The target is YukD, a protein of the WXG100 secretion system (Wss) from Lachnospiraceae.

Target sequence: MIIVDVFVPAVDRTYNFSLNESVSIGSIISEVTEMIEQKERVHLAGNKAELRLYNKEKKCPLPEDNTLNECSIKTGESLILV

Starting nanobody, numbered sequentially along its chain: EVQLVESGGGLVQAGGSLRLFCAASGFSISDYLLAWLRQAPGKRREWVAYIFPDGSTLYADSVRDRFTISRDNAKNTVSLQMNSLKPEDTAIYFCAAFKVLGDDPGVILYEIAHWGQGTQVTVSS

Predicted starting complex, target first:
């Protein structure tokens, strides 16, 4: 488990998550999106498959078939879900 | 009144040890993710250690094997044992509590609920 910040521009909020760094980023996007939508009672996108997870310091999306560990994402890093 | 209050800071020589304490009042820490963070002069606040409700821990690489975070849910306290202190450990140390908002396998959502005011640790060479 790693701990990261996830900024979600659609609701202008940052969330703290503990994430399993060994599962696919696609699975993480799905779970994170569902939790935020339930908490905020909003939809972040019309199609959840269009959401992407970014490292704040890099402008390209993290590959959904990779793991956070394979992308060298560590505790304390900041991510963006857009 | 809800509070986190840090104590145990002070001046210590390099190579020495110090134990910080954080006492919670007005809420129970049992279901919280607890953390120590620090802020050195001219630097951003950085995480030092986390301790999960189940007792598992995470440490920053800079403090791994030197610092130990502990929680005592019965006494409503979290502590940080700091050994082999270096001048680079000089900072204001903050205790923080994060509320669990959602918990699924492999994904836990937290929200910062409470911060302490901080305690100064100064390590002389």
């Amino acid at each position: 488990m790693i701990i990261v910040d996830v900024f979600v521009p659609a609701v202008d909020r940052t969330y703290n998550f503990s994430l399993n760094e060994s599962v696919s980023i696609g699975s993480i996007i799905s779970e994170v999106t569902e939790m935020i939508e339930q908490k905020e009672r909003v939809h972040l996108a019309g199609n959840k498959a269009e959401l992407r997870l970014y490292n704040k310091e890099k402008k390209c999306p993290l590959p959904e078939d990779n793991t956070l560990n394979e992308c060298s994402i560590k505790t304390g890093e900041s991510l963006i879900l857009v | 009144e809800v509070q986190l209050v840090e104590s145990g800071g002070g001046l210590v020589q390099a190579g020495g040890s110090l134990r910080l304490f954080c006492a919670a009042s007005g809420f129970s820490i049992s279901d919280y993710l607890l953390a120590w963070l620090r802020q050195a002069p001219g630097k951003r606040r950085e995480w030092v250690a986390y301790i999960f409700p189940d007792g598992s821990t995470l440490y920053a690489d800079s403090v791994r094997d030197r610092f130990t975070i502990s929680r005592d849910n019965a006494k409503n306290t979290v502590s940080l044992q700091m050994n082999s202190l270096k001048p680079e450990d000089t900072a204001i140390y903050f205790c923080a509590a994060f509320k669990v908002l959602g918990d699924d396998p492999g994904v836990i959502l937290y929200e910062i609920a409470h911060w302490g005011q901080g305690t100064q640790v100064t390590v002389s060479s």

All structures and binding outcomes here are computed predictions, with no experiments behind them.

## Y110K/E111D

What happens when Y110K/E111D changes two neighbors in the nanobody's CDR3? The pair is predicted to destabilize the complex severely. Originally, Y110 lies against target N16 and S18, and E111 forms a salt bridge with target K39. The candidate has no reliable placement, so neither substitution can be singled out. The starting design remains the template, the best so far and the base for the next candidate.

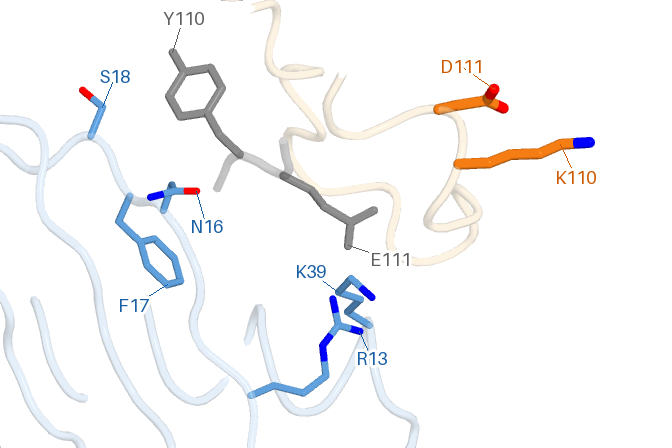
Y110K/E111D laid onto the template's pose, with old side chains gray, new ones orange and target R13, N16, F17, S18 and K39 blue. These views use one predicted model apiece and draw its polar contacts as dashes; the description keeps to bonds found in a majority of the models.

## Y110L

How does Y110L fare at the same position? It is predicted to stabilize the complex greatly and becomes the template. Leucine keeps tyrosine's contacts, including a backbone hydrogen bond with target N16, and also reaches target I3 and F17. A compact nonpolar side chain probably fits these hydrophobic strand residues better. Elsewhere, binder V107 gains contact with target V32, although binder W47 loses a hydrogen bond to target T75.

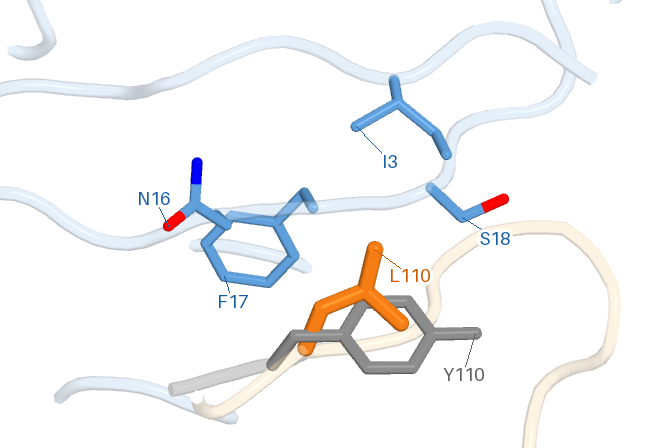
Y110L beside target I3, N16, F17 and S18.

## S28T/D103L

Does S28T/D103L, spanning CDR1 and CDR3, make a difference? Strong destabilization is predicted. Neither position touches the target consistently before or after, so the contacts offer no explanation.

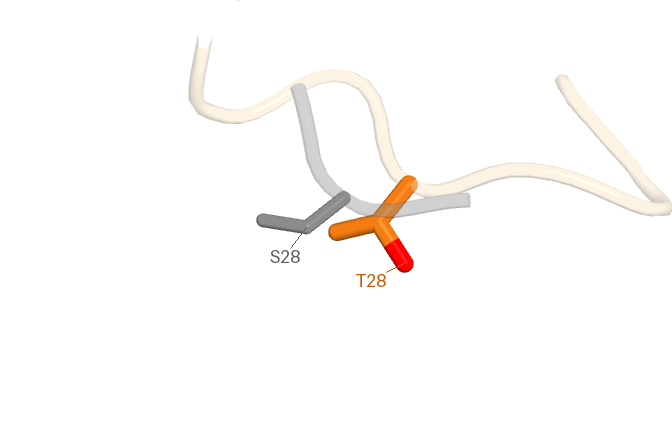
S28T, with no target residue near enough to draw.

## L109G

What if L109G removes a CDR3 side chain? The complex is predicted to be much less stable. Leucine rests against target Y15, F17 and K39, whereas glycine only grazes the surface. Lost packing against the aromatic rings is the likely cost, perhaps along with a floppier loop.

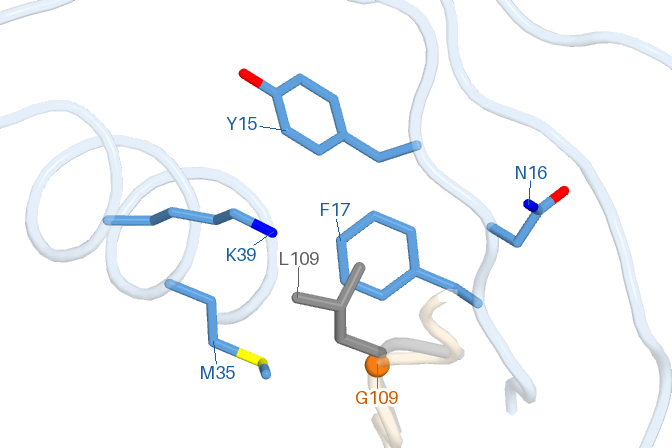
L109G near target Y15, F17, M35 and K39.

## I108D

How does CDR3 respond to the negative charge of I108D? This candidate is predicted to destabilize the complex sharply. The backbone hydrogen bond with target S18 survives, but neighboring binder V107 loses touch with target V32. Aspartate is a poor strand former and may disturb this backbone-paired stretch.

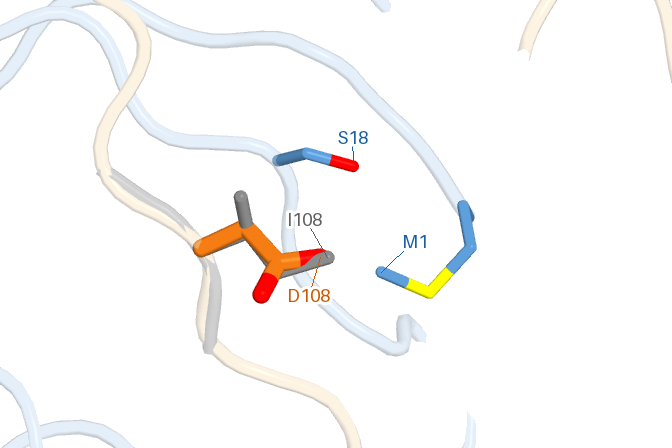
I108D beside target M1 and S18.

## L33K

And a positive charge in CDR1, through L33K? The prediction is a large destabilization. Leucine only brushes target I3, yet with lysine the nanobody has no dependable pose. A charge beside that hydrophobic residue may be costly, though so light a contact hardly explains the size of the effect.

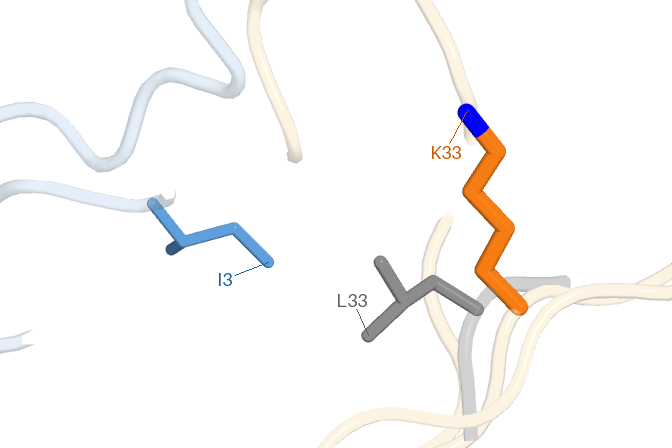
L33K next to target I3.

## L109Q

What does a polar amide do in L109Q? It is predicted to destabilize the complex heavily. Glutamine still meets target F17 but gives up leucine's contacts with target Y15 and K39. Together with the glycine result, this suggests that the position needs hydrophobic bulk.

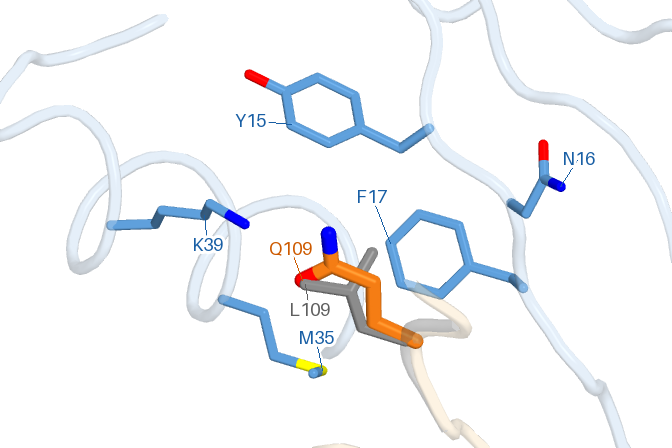
L109Q among target Y15, F17, M35 and K39.

## G102W

What follows when G102W puts a large ring into CDR3? The substitution is predicted to destabilize the complex. Glycine scarcely reaches target M35, while tryptophan lies against both M35 and Q38. Other contacts appear too, but binder V107 loses target V32, and binder L110 loses target I3 and F17. The added packing seems to displace more valuable interactions.

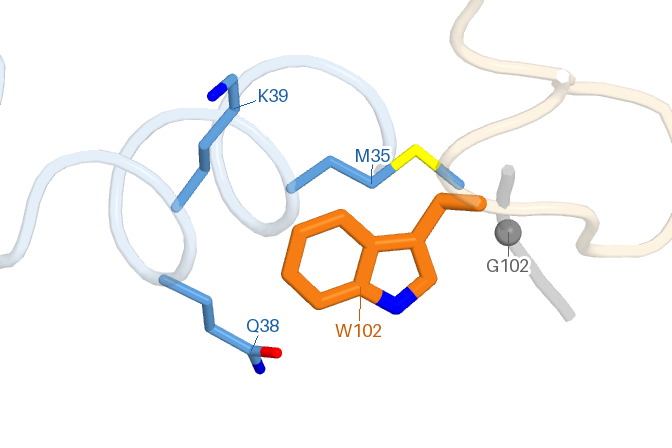
G102W alongside target M35, Q38 and K39.

## I108M/L109D

How do the adjacent CDR3 substitutions I108M/L109D play out? Together they are predicted to destabilize the complex greatly. In the template, I108 pairs with the backbone of target S18 and L109 covers target Y15 and F17. The candidate cannot be placed with confidence. Aspartate facing those rings is a plausible problem, given the other results at 109, but its effect is not isolated.

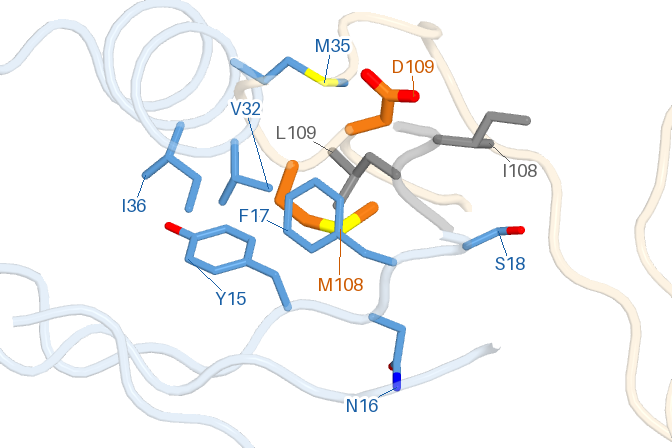
I108M/L109D laid onto the template's pose near target Y15, F17, S18 and M35.

## L101Y/G102E

What about L101Y/G102E, earlier in the loop? A far less stable complex is predicted. Tyrosine skims target M35 just as leucine does, while glutamate loses glycine's faint contact there. Binder I108 gains packing, but binder Y50, V107 and L110 each lose some. The cause may be indirect and cannot be assigned to either substitution.

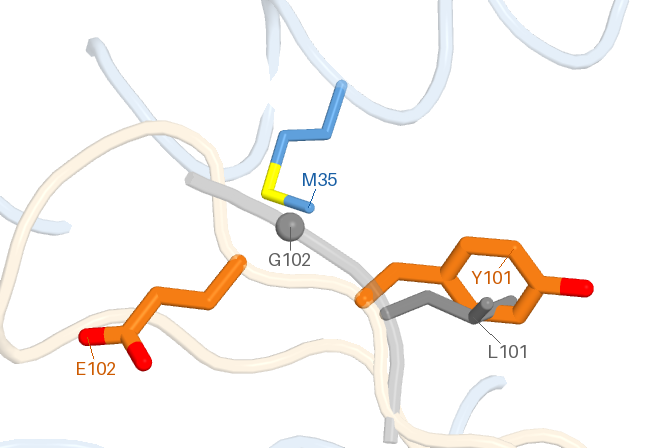
L101Y/G102E near target M35.

## L110S

Where does a small polar residue, L110S, leave the design? It is predicted to destabilize the complex severely. Leucine touches target I3, N16, F17 and S18, but serine yields no trustworthy pose. Serine could make the same backbone hydrogen bond, so the missing nonpolar side chain is probably what matters.

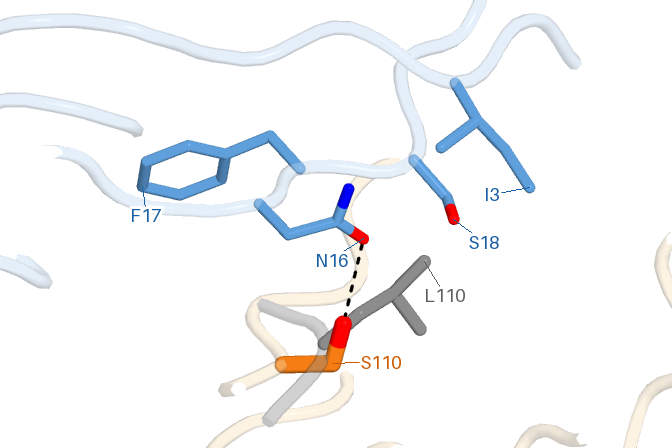
L110S with target I3, N16, F17 and S18.

## V107L/L110G

What if V107L/L110G enlarges one CDR3 side chain and removes another? Major destabilization is predicted. The template's V107 nestles among target F17, L19, E31 and V32, between strand and helix, and the candidate finds no convincing pose. Crowding at 107, lost packing at 110 or both could be responsible.

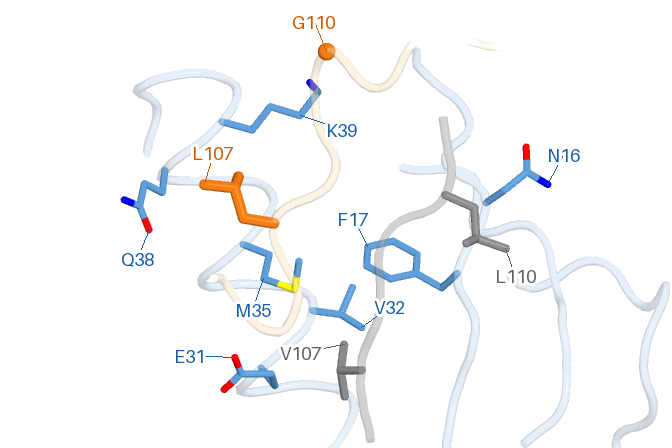
V107L/L110G laid onto the template's pose near target N16, F17, E31, V32 and M35.

## F52Y

Does one hydroxyl in CDR2, added by F52Y, matter? It is predicted to stabilize the complex, and this candidate becomes the template. Phenylalanine contacts only target I3. Tyrosine keeps that contact while also touching and hydrogen bonding to target S18, which likely explains the gain.

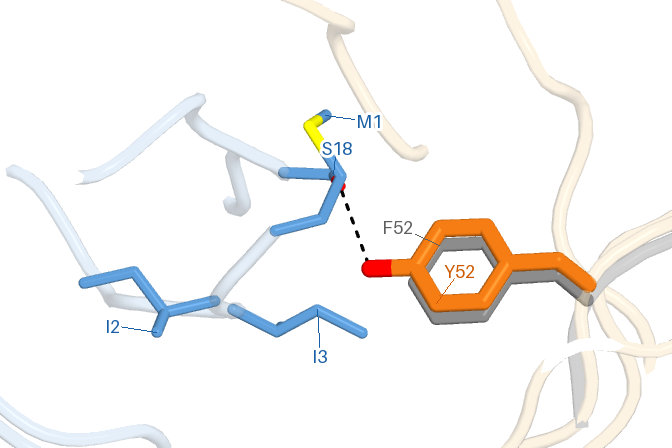
F52Y beside target M1, I2, I3 and S18.

## L58N/D104S

What comes of L58N/D104S, across CDR2 and CDR3? The pair is predicted to stabilize the complex, and both substitutions join the template. Position 58 trades packing against target I3 for a hydrogen bond to the backbone of target M1, which binder Y50 now bonds to as well. At 104, serine replaces a negative charge close to target E31 with a hydrogen bond to it. Both changes make chemical sense, but their contributions cannot be separated.

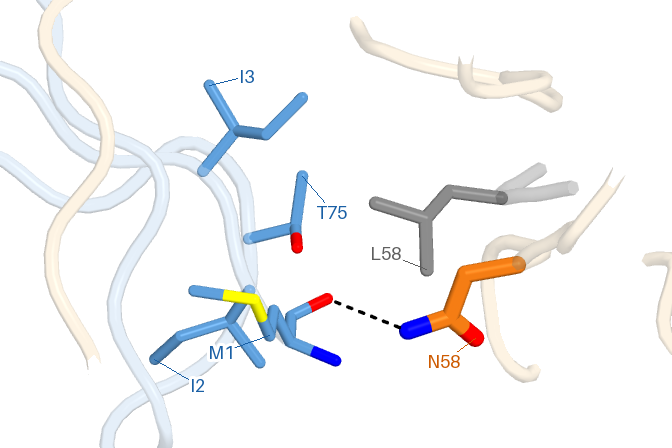
L58N near target M1, I2, I3 and T75.

## Y50M

How does Y50M, a flexible chain in place of a CDR2 ring, compare? It is predicted to destabilize the complex strongly. Tyrosine touches target I3 and T75 and hydrogen bonds to both T75 and the M1 backbone. Methionine keeps only the I3 contact, and binder S104 also loses its bond to target E31. New contacts elsewhere, including a salt bridge from binder E111 to target K39, apparently cannot compensate.

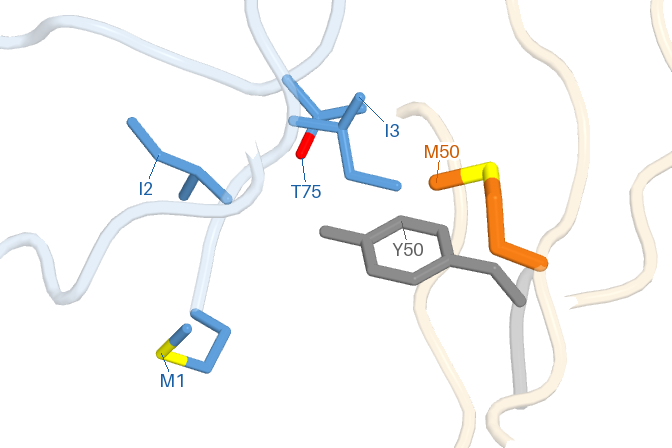
Y50M among target M1, I2, I3 and T75.

## D103N

What does removing a CDR3 charge with D103N do? Predicted stability is essentially unchanged, so the template keeps aspartate. Both residues merely graze target M35, which suggests this charge matters little.

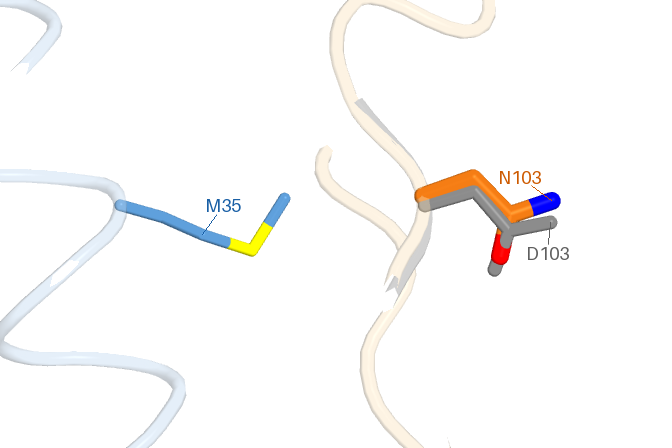
D103N near target M35.

## L110M

How does an unbranched hydrophobic chain, L110M, measure up? It is predicted to destabilize the complex. Methionine retains the target I3 contact and the backbone bond with target N16, but its packing shifts from N16 to S18. Leucine's branched shape may simply fit this spot more closely.

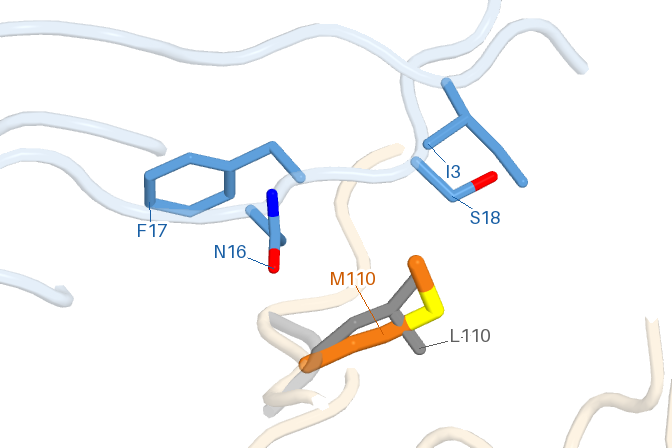
L110M beside target I3, N16, F17 and S18.

## What YukD wants from a binder

The best design carries F52Y/L58N/D104S/Y110L and is predicted to form a far more stable complex than the start, with a confidently modelled interface.

Its sequence: EVQLVESGGGLVQAGGSLRLFCAASGFSISDYLLAWLRQAPGKRREWVAYIYPDGSTNYADSVRDRFTISRDNAKNTVSLQMNSLKPEDTAIYFCAAFKVLGDSPGVILLEIAHWGQGTQVTVSS

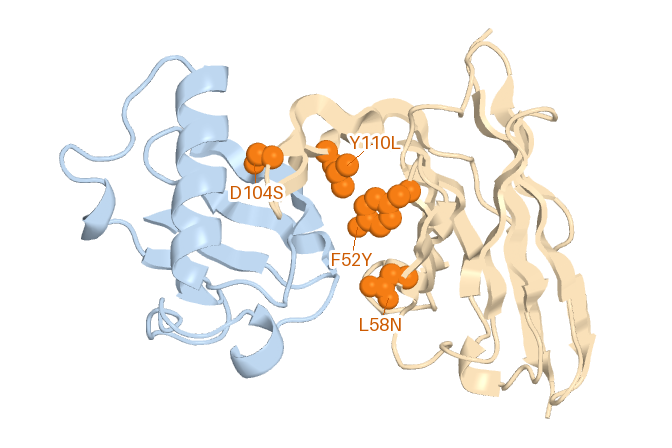
The whole final complex, with the target pale blue, the nanobody pale orange and side chains that differ from the start as orange spheres.

The predictions favor a CDR3 whose backbone at 106, 108 and 110 pairs with target N20, S18 and N16, supported by nonpolar side chains. Binder V107 sits between the target's strand and helix, I108 lies against target M1 and S18, and L109 covers target Y15 and F17. At 110, leucine is preferred over methionine, and by a wide margin over tyrosine or serine.

Around that core, the favored design meets target I3 with binder L33, W47 and Y50 and adds neutral hydrogen bonding groups. Tyrosines at 50 and 52 reach target T75 and S18, while N58 and S104, tested only together, reach target M1 and E31.

The predictions argue against lysine at binder position 33, aspartate at 108, small or polar residues at 109 and 110, and giving up the tyrosine at 50. They also disfavor tryptophan at 102, whose extra contacts come with lost packing in the core.